Side-chain substitutions in a nanobody against TusB

TusB is a small protein from Enterobacterales that belongs to a sulfur relay used in tRNA modification. The site of interest combines helical surface with exposed strands and loops. Every structure and binding outcome here comes from computation, and none has been measured in the lab.

The target sequence: MLYTVSRSPYQDDFNAMLGLISDTDDVLLIQNGVLLGINENRYLIELLRTGAGIYALEADIAARGLIEQISNRVQVIDYKGFVNLTVKHKQNFAW

The starting nanobody, 120 residues long: QVQLVESGGGLVQAGGSLRLSCAASGSGFSIHLMGWYRQAPGKQREVVATSDSGGKTEYADSVKGRFTISRDNDKNTVDLQMNNLKPEDTADYYCRAETIDDNYYPSVYWGQGTQVTVSS

Computed backbone of the complex, before any changes:
Amino acid sequence: MLYTVSRSPYQDDFNAMLGLISDTDDVLLIQNGVLLGINENRYLIELLRTGAGIYALEADIAARGLIEQISNRVQVIDYKGFVNLTVKHKQNFAW
Amino acid sequence: QVQLVESGGGLVQAGGSLRLSCAASGSGFSIHLMGWYRQAPGKQREVVATSDSGGKTEYADSVKGRFTISRDNDKNTVDLQMNNLKPEDTADYYCRAETIDDNYYPSVYWGQGTQVTVSS
Repeated sequence: MLYTVSRSPYQDDFNAMLGLISDTDDVLLIQNGVLLGINENRYLIELLRTGAGIYALEADIAARGLIEQISNRVQVIDYKGFVNLTVKHKQNFAW
Repeated sequence: QVQLVESGGGLVQAGGSLRLSCAASGSGFSIHLMGWYRQAPGKQREVVATSDSGGKTEYADSVKGRFTISRDNDKNTVDLQMNNLKPEDTADYYCRAETIDDNYYPSVYWGQGTQVTVSS
């Protein structure tokens, strides 16, 4: 499953999302969702525990001035990497 | 395809040290992130330490100052030096790598795990 996150969730919504993610899934941070990938964000630690691949779209990071703040545990990808993630998974789920 | 092989686990007394090693094999890829995860019986898996291809490292708070990750990009290996080991460090330790292939296809690979037991 590819989980696409376009906004920072409230705590209850985040806990529900965590319960669904396995280490064969990928999480893609886009739009305001890229804020989950910044250093010191405690939600990032919980995402990392799932073992899923954590990705963020470069254009959305740059548009928000976050290049210096994104954790190195998040793989920054361009549009080509984004398309390949969507092809990799049979199902995509927008959170 | 990529294979990850861990080694170096075992039984050690509290206060002792172990060095884990992981080697990635295969062709047609580059490795962005390599690191170590652990899972103790009855607990959630946790990230222990990671190293990117540029040498930047990150550690779990519980291991800072005691564990050191080091990476050799030429050999595609990542080692974890574990010092001042505590019984709480007892777990299965897994190597994990994030890759991208020549067609920009991103993938995640896991090793089989190596057991670390710290006796009191």

Numbering runs sequentially along each chain and follows no antibody scheme. In the starting model, the binder's CDR1 and CDR2 face a target loop and strand carrying N72, R73 and Q75. CDR3 reaches target G51, A52 and Y55, and lies along the helix bearing K80, N84, L85 and K88. All substitutions are in the binder. Each mutant is made from, and compared with, the reference, meaning the best design so far.

Problem: Do D52E and T57V, both in CDR2, favour predicted binding or disfavour it?

Solution: They disfavour it. Binder D52 hydrogen bonds to target N72 and rests against it, while T57 only grazes that residue. The mutant cannot be placed with confidence. Glutamate may be too long for the hydrogen bond, but valine's loss of the threonine hydroxyl could also matter.

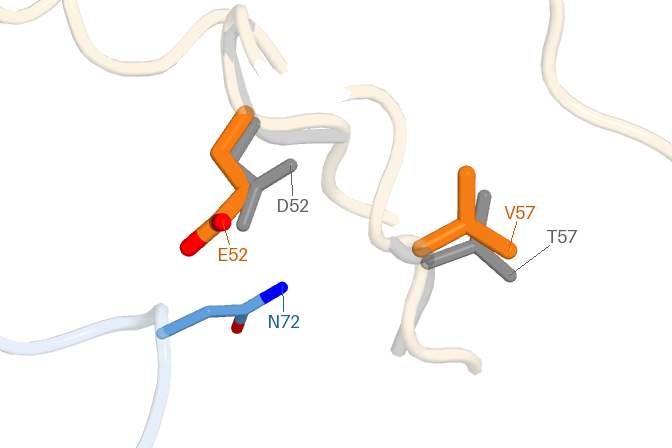
D52E and T57V beside target N72, with old side chains in gray, new ones in orange and target residues in blue. Dashes in these pictures mark polar contacts in a single prediction; the discussion ignores those that don't recur across predictions.

Problem: Does L33F, in CDR1, leave predicted binding unchanged?

Solution: No, it goes down. Binder L33 lies against target R73, whose long side chain offers some hydrocarbon surface. With phenylalanine the model finds no reliable arrangement, perhaps because a rigid ring fits that spot less well than leucine.

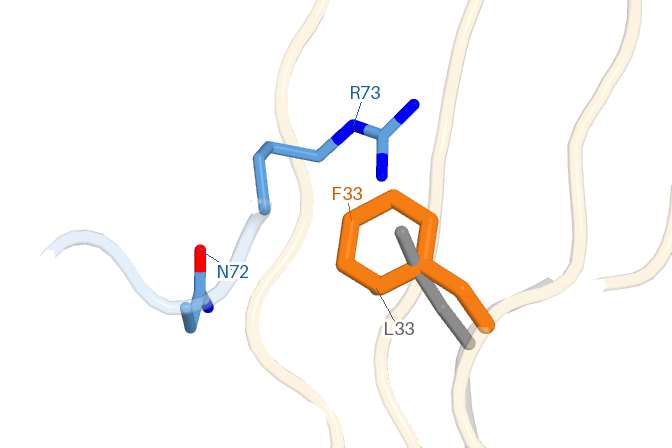
L33F near target N72 and R73.

Problem: In the model, does L33F combined with P106L in CDR3 tighten or loosen the complex?

Solution: It loosens it. Binder P106 nestles against target Y55 and L85, and its backbone hydrogen bonds to K88. Leucine is also nonpolar but lacks the ring that restrains the loop. The mutant's position is uncertain, and since L33F is unfavourable alone, this says little about P106L.

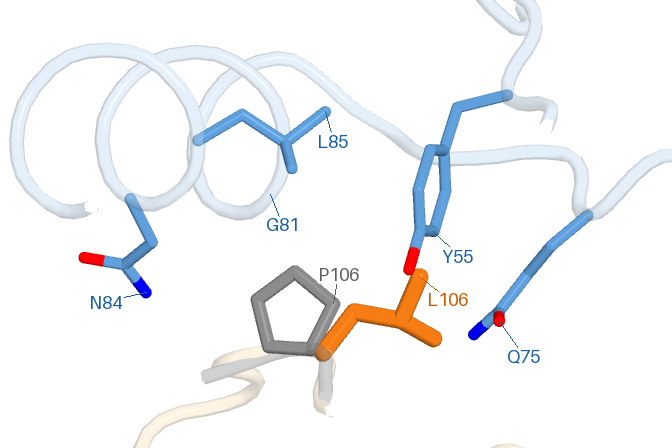
P106L laid onto the earlier design's pose, with target Y55, N84 and L85 among its neighbours.

Problem: Should the mutant with L33A and the CDR3 substitution S107L be considered a downgrade?

Solution: Yes, a predicted downgrade, with no dependable pose. Alanine removes most of the side chain that meets target R73, while leucine adds bulk where binder S107 only brushes target Y55 and K88. Either could be responsible.

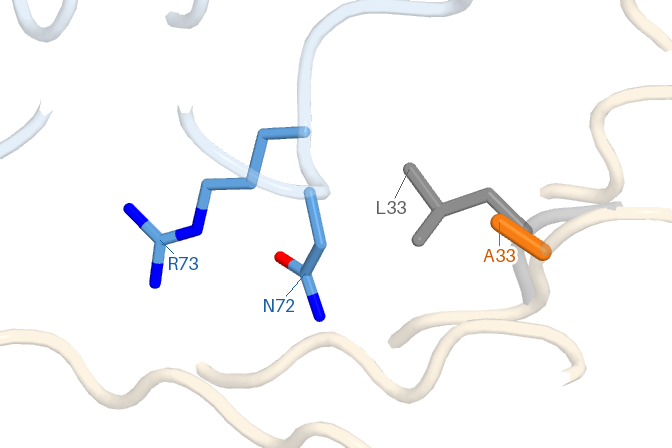
L33A laid onto the earlier design's pose, near target N72 and R73.

Problem: Do N103P and Y104F, in CDR3, compromise predicted binding?

Solution: Yes, they do, and the model cannot settle on a complex. In the reference, both positions hydrogen bond to target N84 through their backbones, and Y104 also leans on target K80. Proline has no backbone NH and restricts the loop's shape, so it is the likelier suspect, although Y104F is not tested separately.

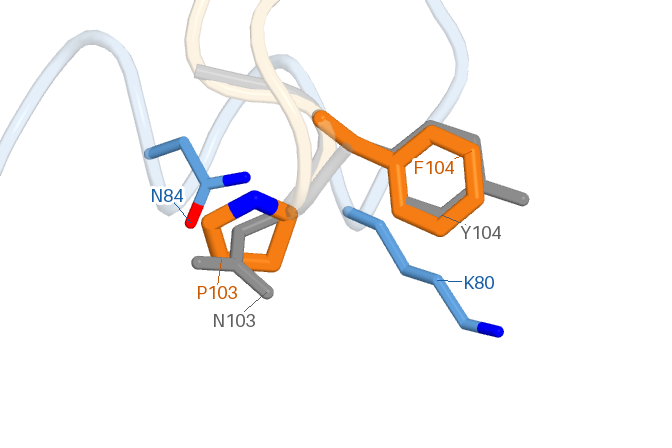
N103P and Y104F beside target K80 and N84.

Problem: Do L33V and D52E leave the binder better or worse off than the reference?

Solution: Worse, by prediction. The side chain against target R73 gets shorter, the one bonded to target N72 gets longer, and no trustworthy pose emerges. Both mutants containing D52E have now lost ground, though each carries another substitution that could explain it.

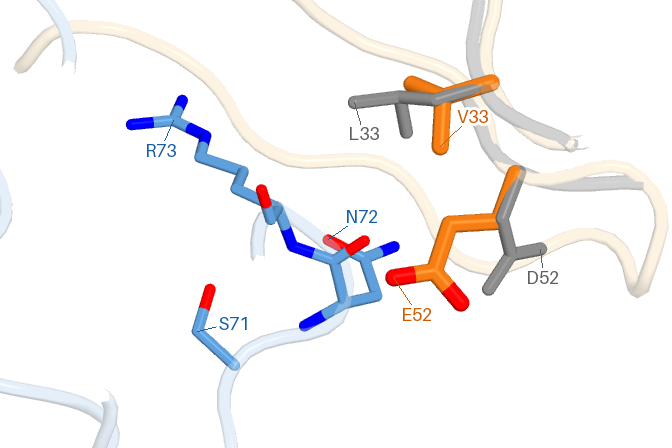
L33V and D52E laid onto the earlier design's pose, beside target S71, N72 and R73.

Problem: Does H32N, in CDR1, favour predicted binding or disfavour it?

Solution: Neither, it seems. Binder H32 sits against target Q75. Asparagine keeps that contact and adds a hydrogen bond, as two amides readily can. The new bond may simply replace one with water, for little net gain. The starting design remains the reference.

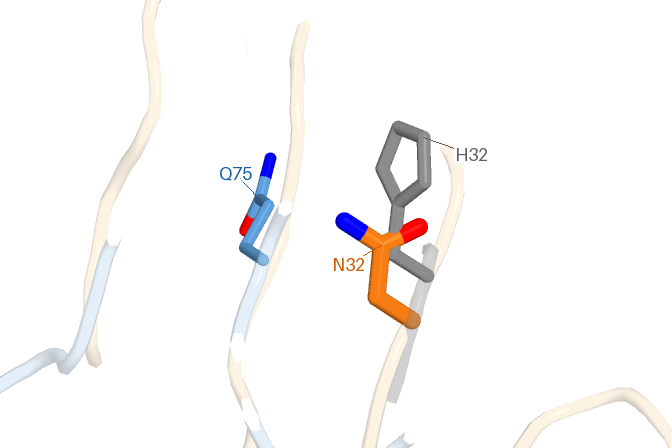
H32N next to target Q75.

Problem: Do Y104D and P106L, in CDR3, leave predicted binding unchanged?

Solution: No, it goes down. An acid replaces the aromatic ring beside target K80, and the proline against target Y55 and L85 is gone. Aspartate should suit a neighbouring lysine, which casts suspicion on P106L, but there is no credible pose in which to check.

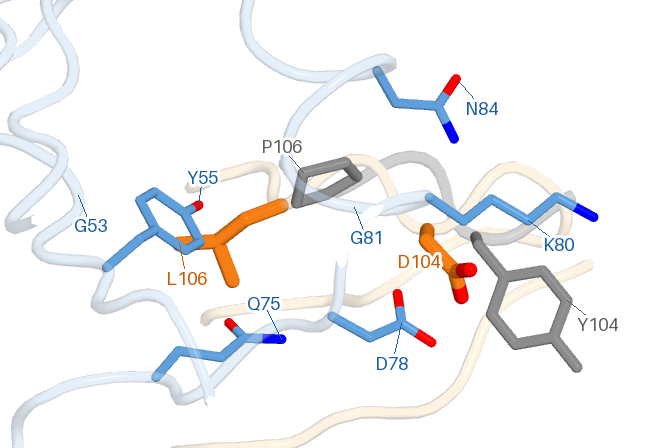
Y104D and P106L laid onto the earlier design's pose, near target Y55, D78, K80 and N84.

Problem: In the model, does D52N, in CDR2, tighten or loosen the complex?

Solution: Neither; it scores about the same, and D52 stays. Asparagine still touches target N72 but loses the hydrogen bond that aspartate makes. The two are nearly the same size, so fit may matter more here than the charge or that particular bond.

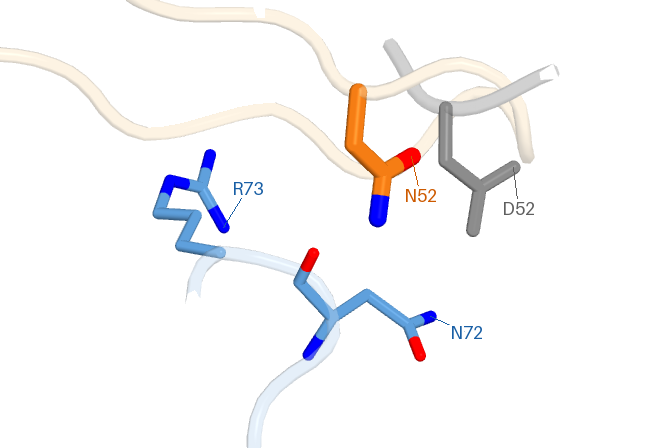
D52N beside target N72 and R73.

Problem: Is the mutant with E58V in CDR2 and S107D in CDR3 a downgrade from the reference?

Solution: Yes, the model marks it down and is unsure where it sits. Binder E58 forms a salt bridge with target R73 and hydrogen bonds to S71 and the backbone of N72. Valine can supply none of these. That is a plausible cause, although the new acid near target Y55 and K88 may contribute.

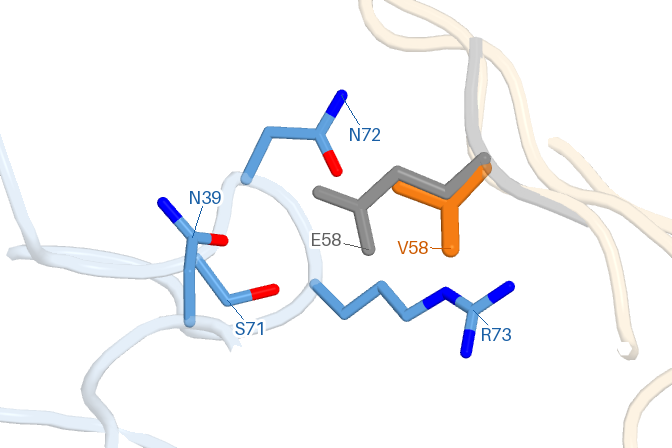
E58V laid onto the earlier design's pose, near target S71, N72 and R73.

Problem: Does Y105F, in CDR3, compromise predicted binding?

Solution: No, it is an improvement. Binder Y105 lies against target N84 and K88. Phenylalanine keeps the ring, drops the hydroxyl and in this model contacts only N84. The contacts do not explain the gain, though the hydroxyl had no hydrogen bond with the target to lose. This mutant becomes the reference.

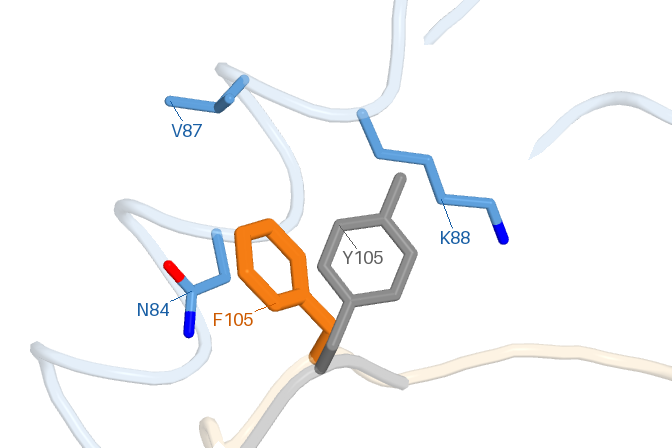
Y105F beside target N84, V87 and K88.

Problem: Does Y104D alone leave this new reference binding better or worse?

Solution: Neither; predicted binding looks about equal. Aspartate keeps the contact with target K80 and the backbone hydrogen bond to N84, and adds a salt bridge to K80. The charge pair may just offset the lost ring. Y104D is not kept, but its tolerance points further to P106L as the trouble in their earlier pairing, albeit on a slightly different background.

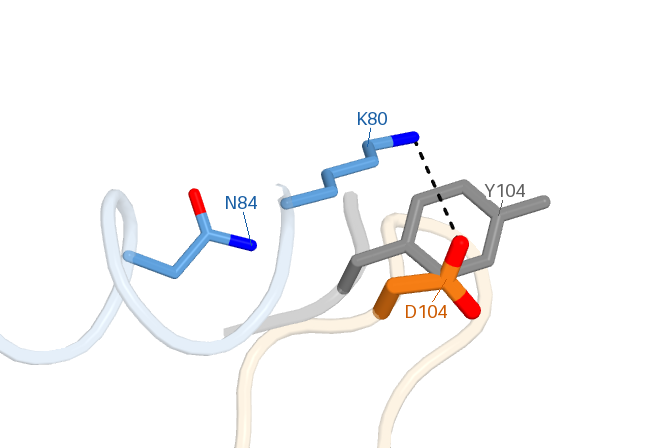
Y104D beside target K80 and N84.

Problem: Does R96T, in CDR3, favour predicted binding or disfavour it?

Solution: It disfavours it strongly. Binder R96 hydrogen bonds to the backbone of target G51 and A52, a job suited to a long side chain tipped with donors. Threonine is probably much too short to reach, and the model no longer docks the binder convincingly.

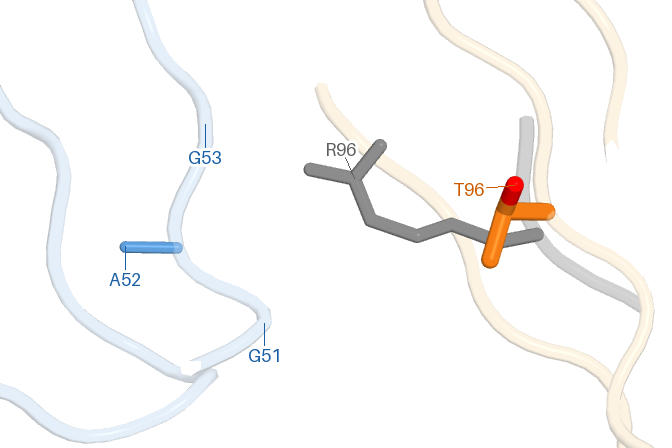
R96T near target G51, A52 and G53.

Problem: Does L33D, in CDR1, leave predicted binding unchanged?

Solution: No, it falls sharply. An acid beside target R73 might look like a ready salt bridge, yet no reliable pose results. Mutants with phenylalanine, alanine, valine and aspartate here have all fared worse, the middle two alongside other substitutions. The likely reading is that the spot needs both leucine's shape and its nonpolar surface.

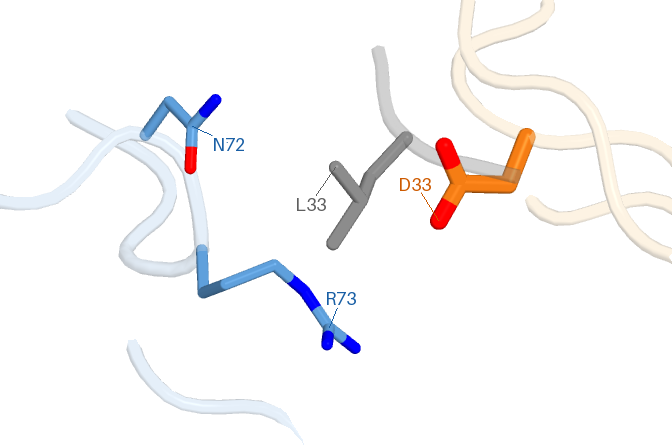
L33D near target N72 and R73.

Problem: In the model, do T50E in CDR2 and S107N in CDR3 tighten or loosen the complex?

Solution: They tighten it. Binder T50 hydrogen bonds to target R73, and glutamate turns that link into a salt bridge, although binder E58 loses its own bridge to R73 in this model. Asparagine reaches further than S107, replacing a glancing contact with a hydrogen bond to target K88. Either substitution could supply the gain, and both pass into the reference.

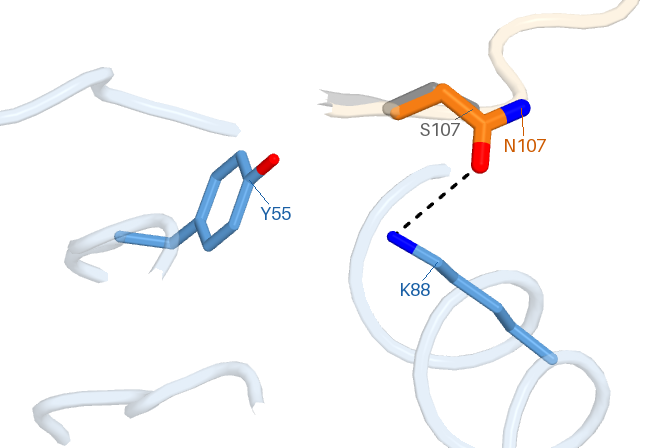
S107N near target Y55 and K88.

Problem: Should the mutant with E98D and Y104R, both in CDR3, be considered a downgrade?

Solution: No, it is a predicted upgrade. Binder E98 skims target R73 and Q75, and the shorter aspartate skims only Q75. Arginine at 104 preserves the contact with target K80 and the backbone bond to N84, and adds a salt bridge to target D78. That bridge is an appealing explanation, but E98D may share the credit. Both are carried forward.

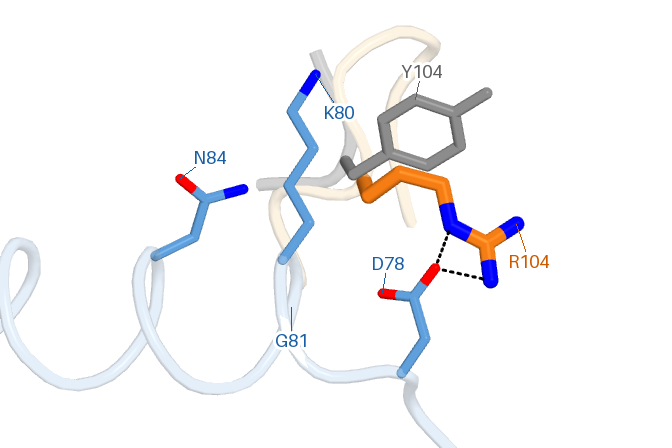
Y104R among target D78, K80, G81 and N84.

Problem: Do D52H in CDR2 and F105E in CDR3 compromise predicted binding?

Solution: Yes, severely, leaving no believable pose. Histidine puts a ring where the small D52 bonds to target N72. Glutamate removes the ring of F105, which in the current reference touches both target N84 and K88. Crowding at one position or lost packing at the other could outweigh any attraction to the lysine.

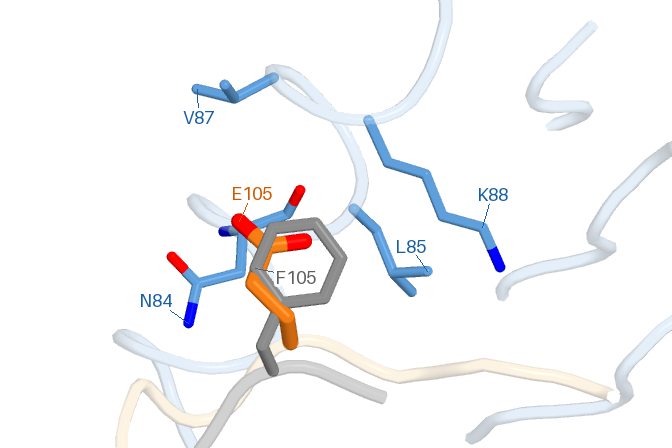
F105E laid onto the earlier design's pose, near target N84, L85, V87 and K88.

The best design overall carries T50E, E98D, Y104R, Y105F and S107N. It is predicted to bind far better than the start, with moderate confidence in the modelled interface.

Its sequence: QVQLVESGGGLVQAGGSLRLSCAASGSGFSIHLMGWYRQAPGKQREVVAESDSGGKTEYADSVKGRFTISRDNDKNTVDLQMNNLKPEDTADYYCRADTIDDNRFPNVYWGQGTQVTVSS

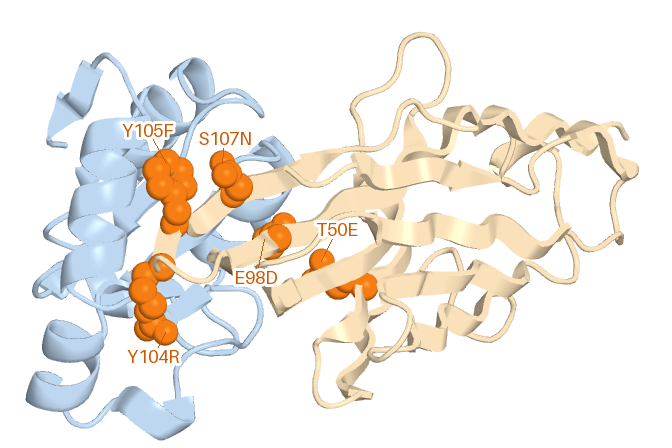
The final complex, with the target in pale blue, the binder in pale orange and the side chains that differ from the start as orange spheres.

So what does TusB want from a binder? Around target R73, the predictions favour leucine at binder position 33 and glutamates at 50 and 58, both of which form salt bridges with the arginine in the final model. Target N72 suits a small aspartate or asparagine at 52, and target Q75 accepts histidine or asparagine at 32. The backbone of target G51 and A52 calls for the reach of binder R96. Framework residues R45 and W110 meet target D23 and G51, though neither is varied.

Along the target helix, the predictions favour a CDR3 that keeps its backbone bonds to N84 from positions 103 and 104. The side chain at 104 is adaptable, with the best design using arginine to reach target D78. That design follows it with phenylalanine at 105, proline at 106 against target Y55 and L85, and asparagine at 107 bonded to target K88.

The clearest things to avoid are shortening R96 and replacing L33, especially with an acid. Larger residues at 52, valine at 58, proline at 103, glutamate at 105 and leucine at 106 or 107 also appear only in mutants predicted to bind worse, though always with a second substitution that may share the blame.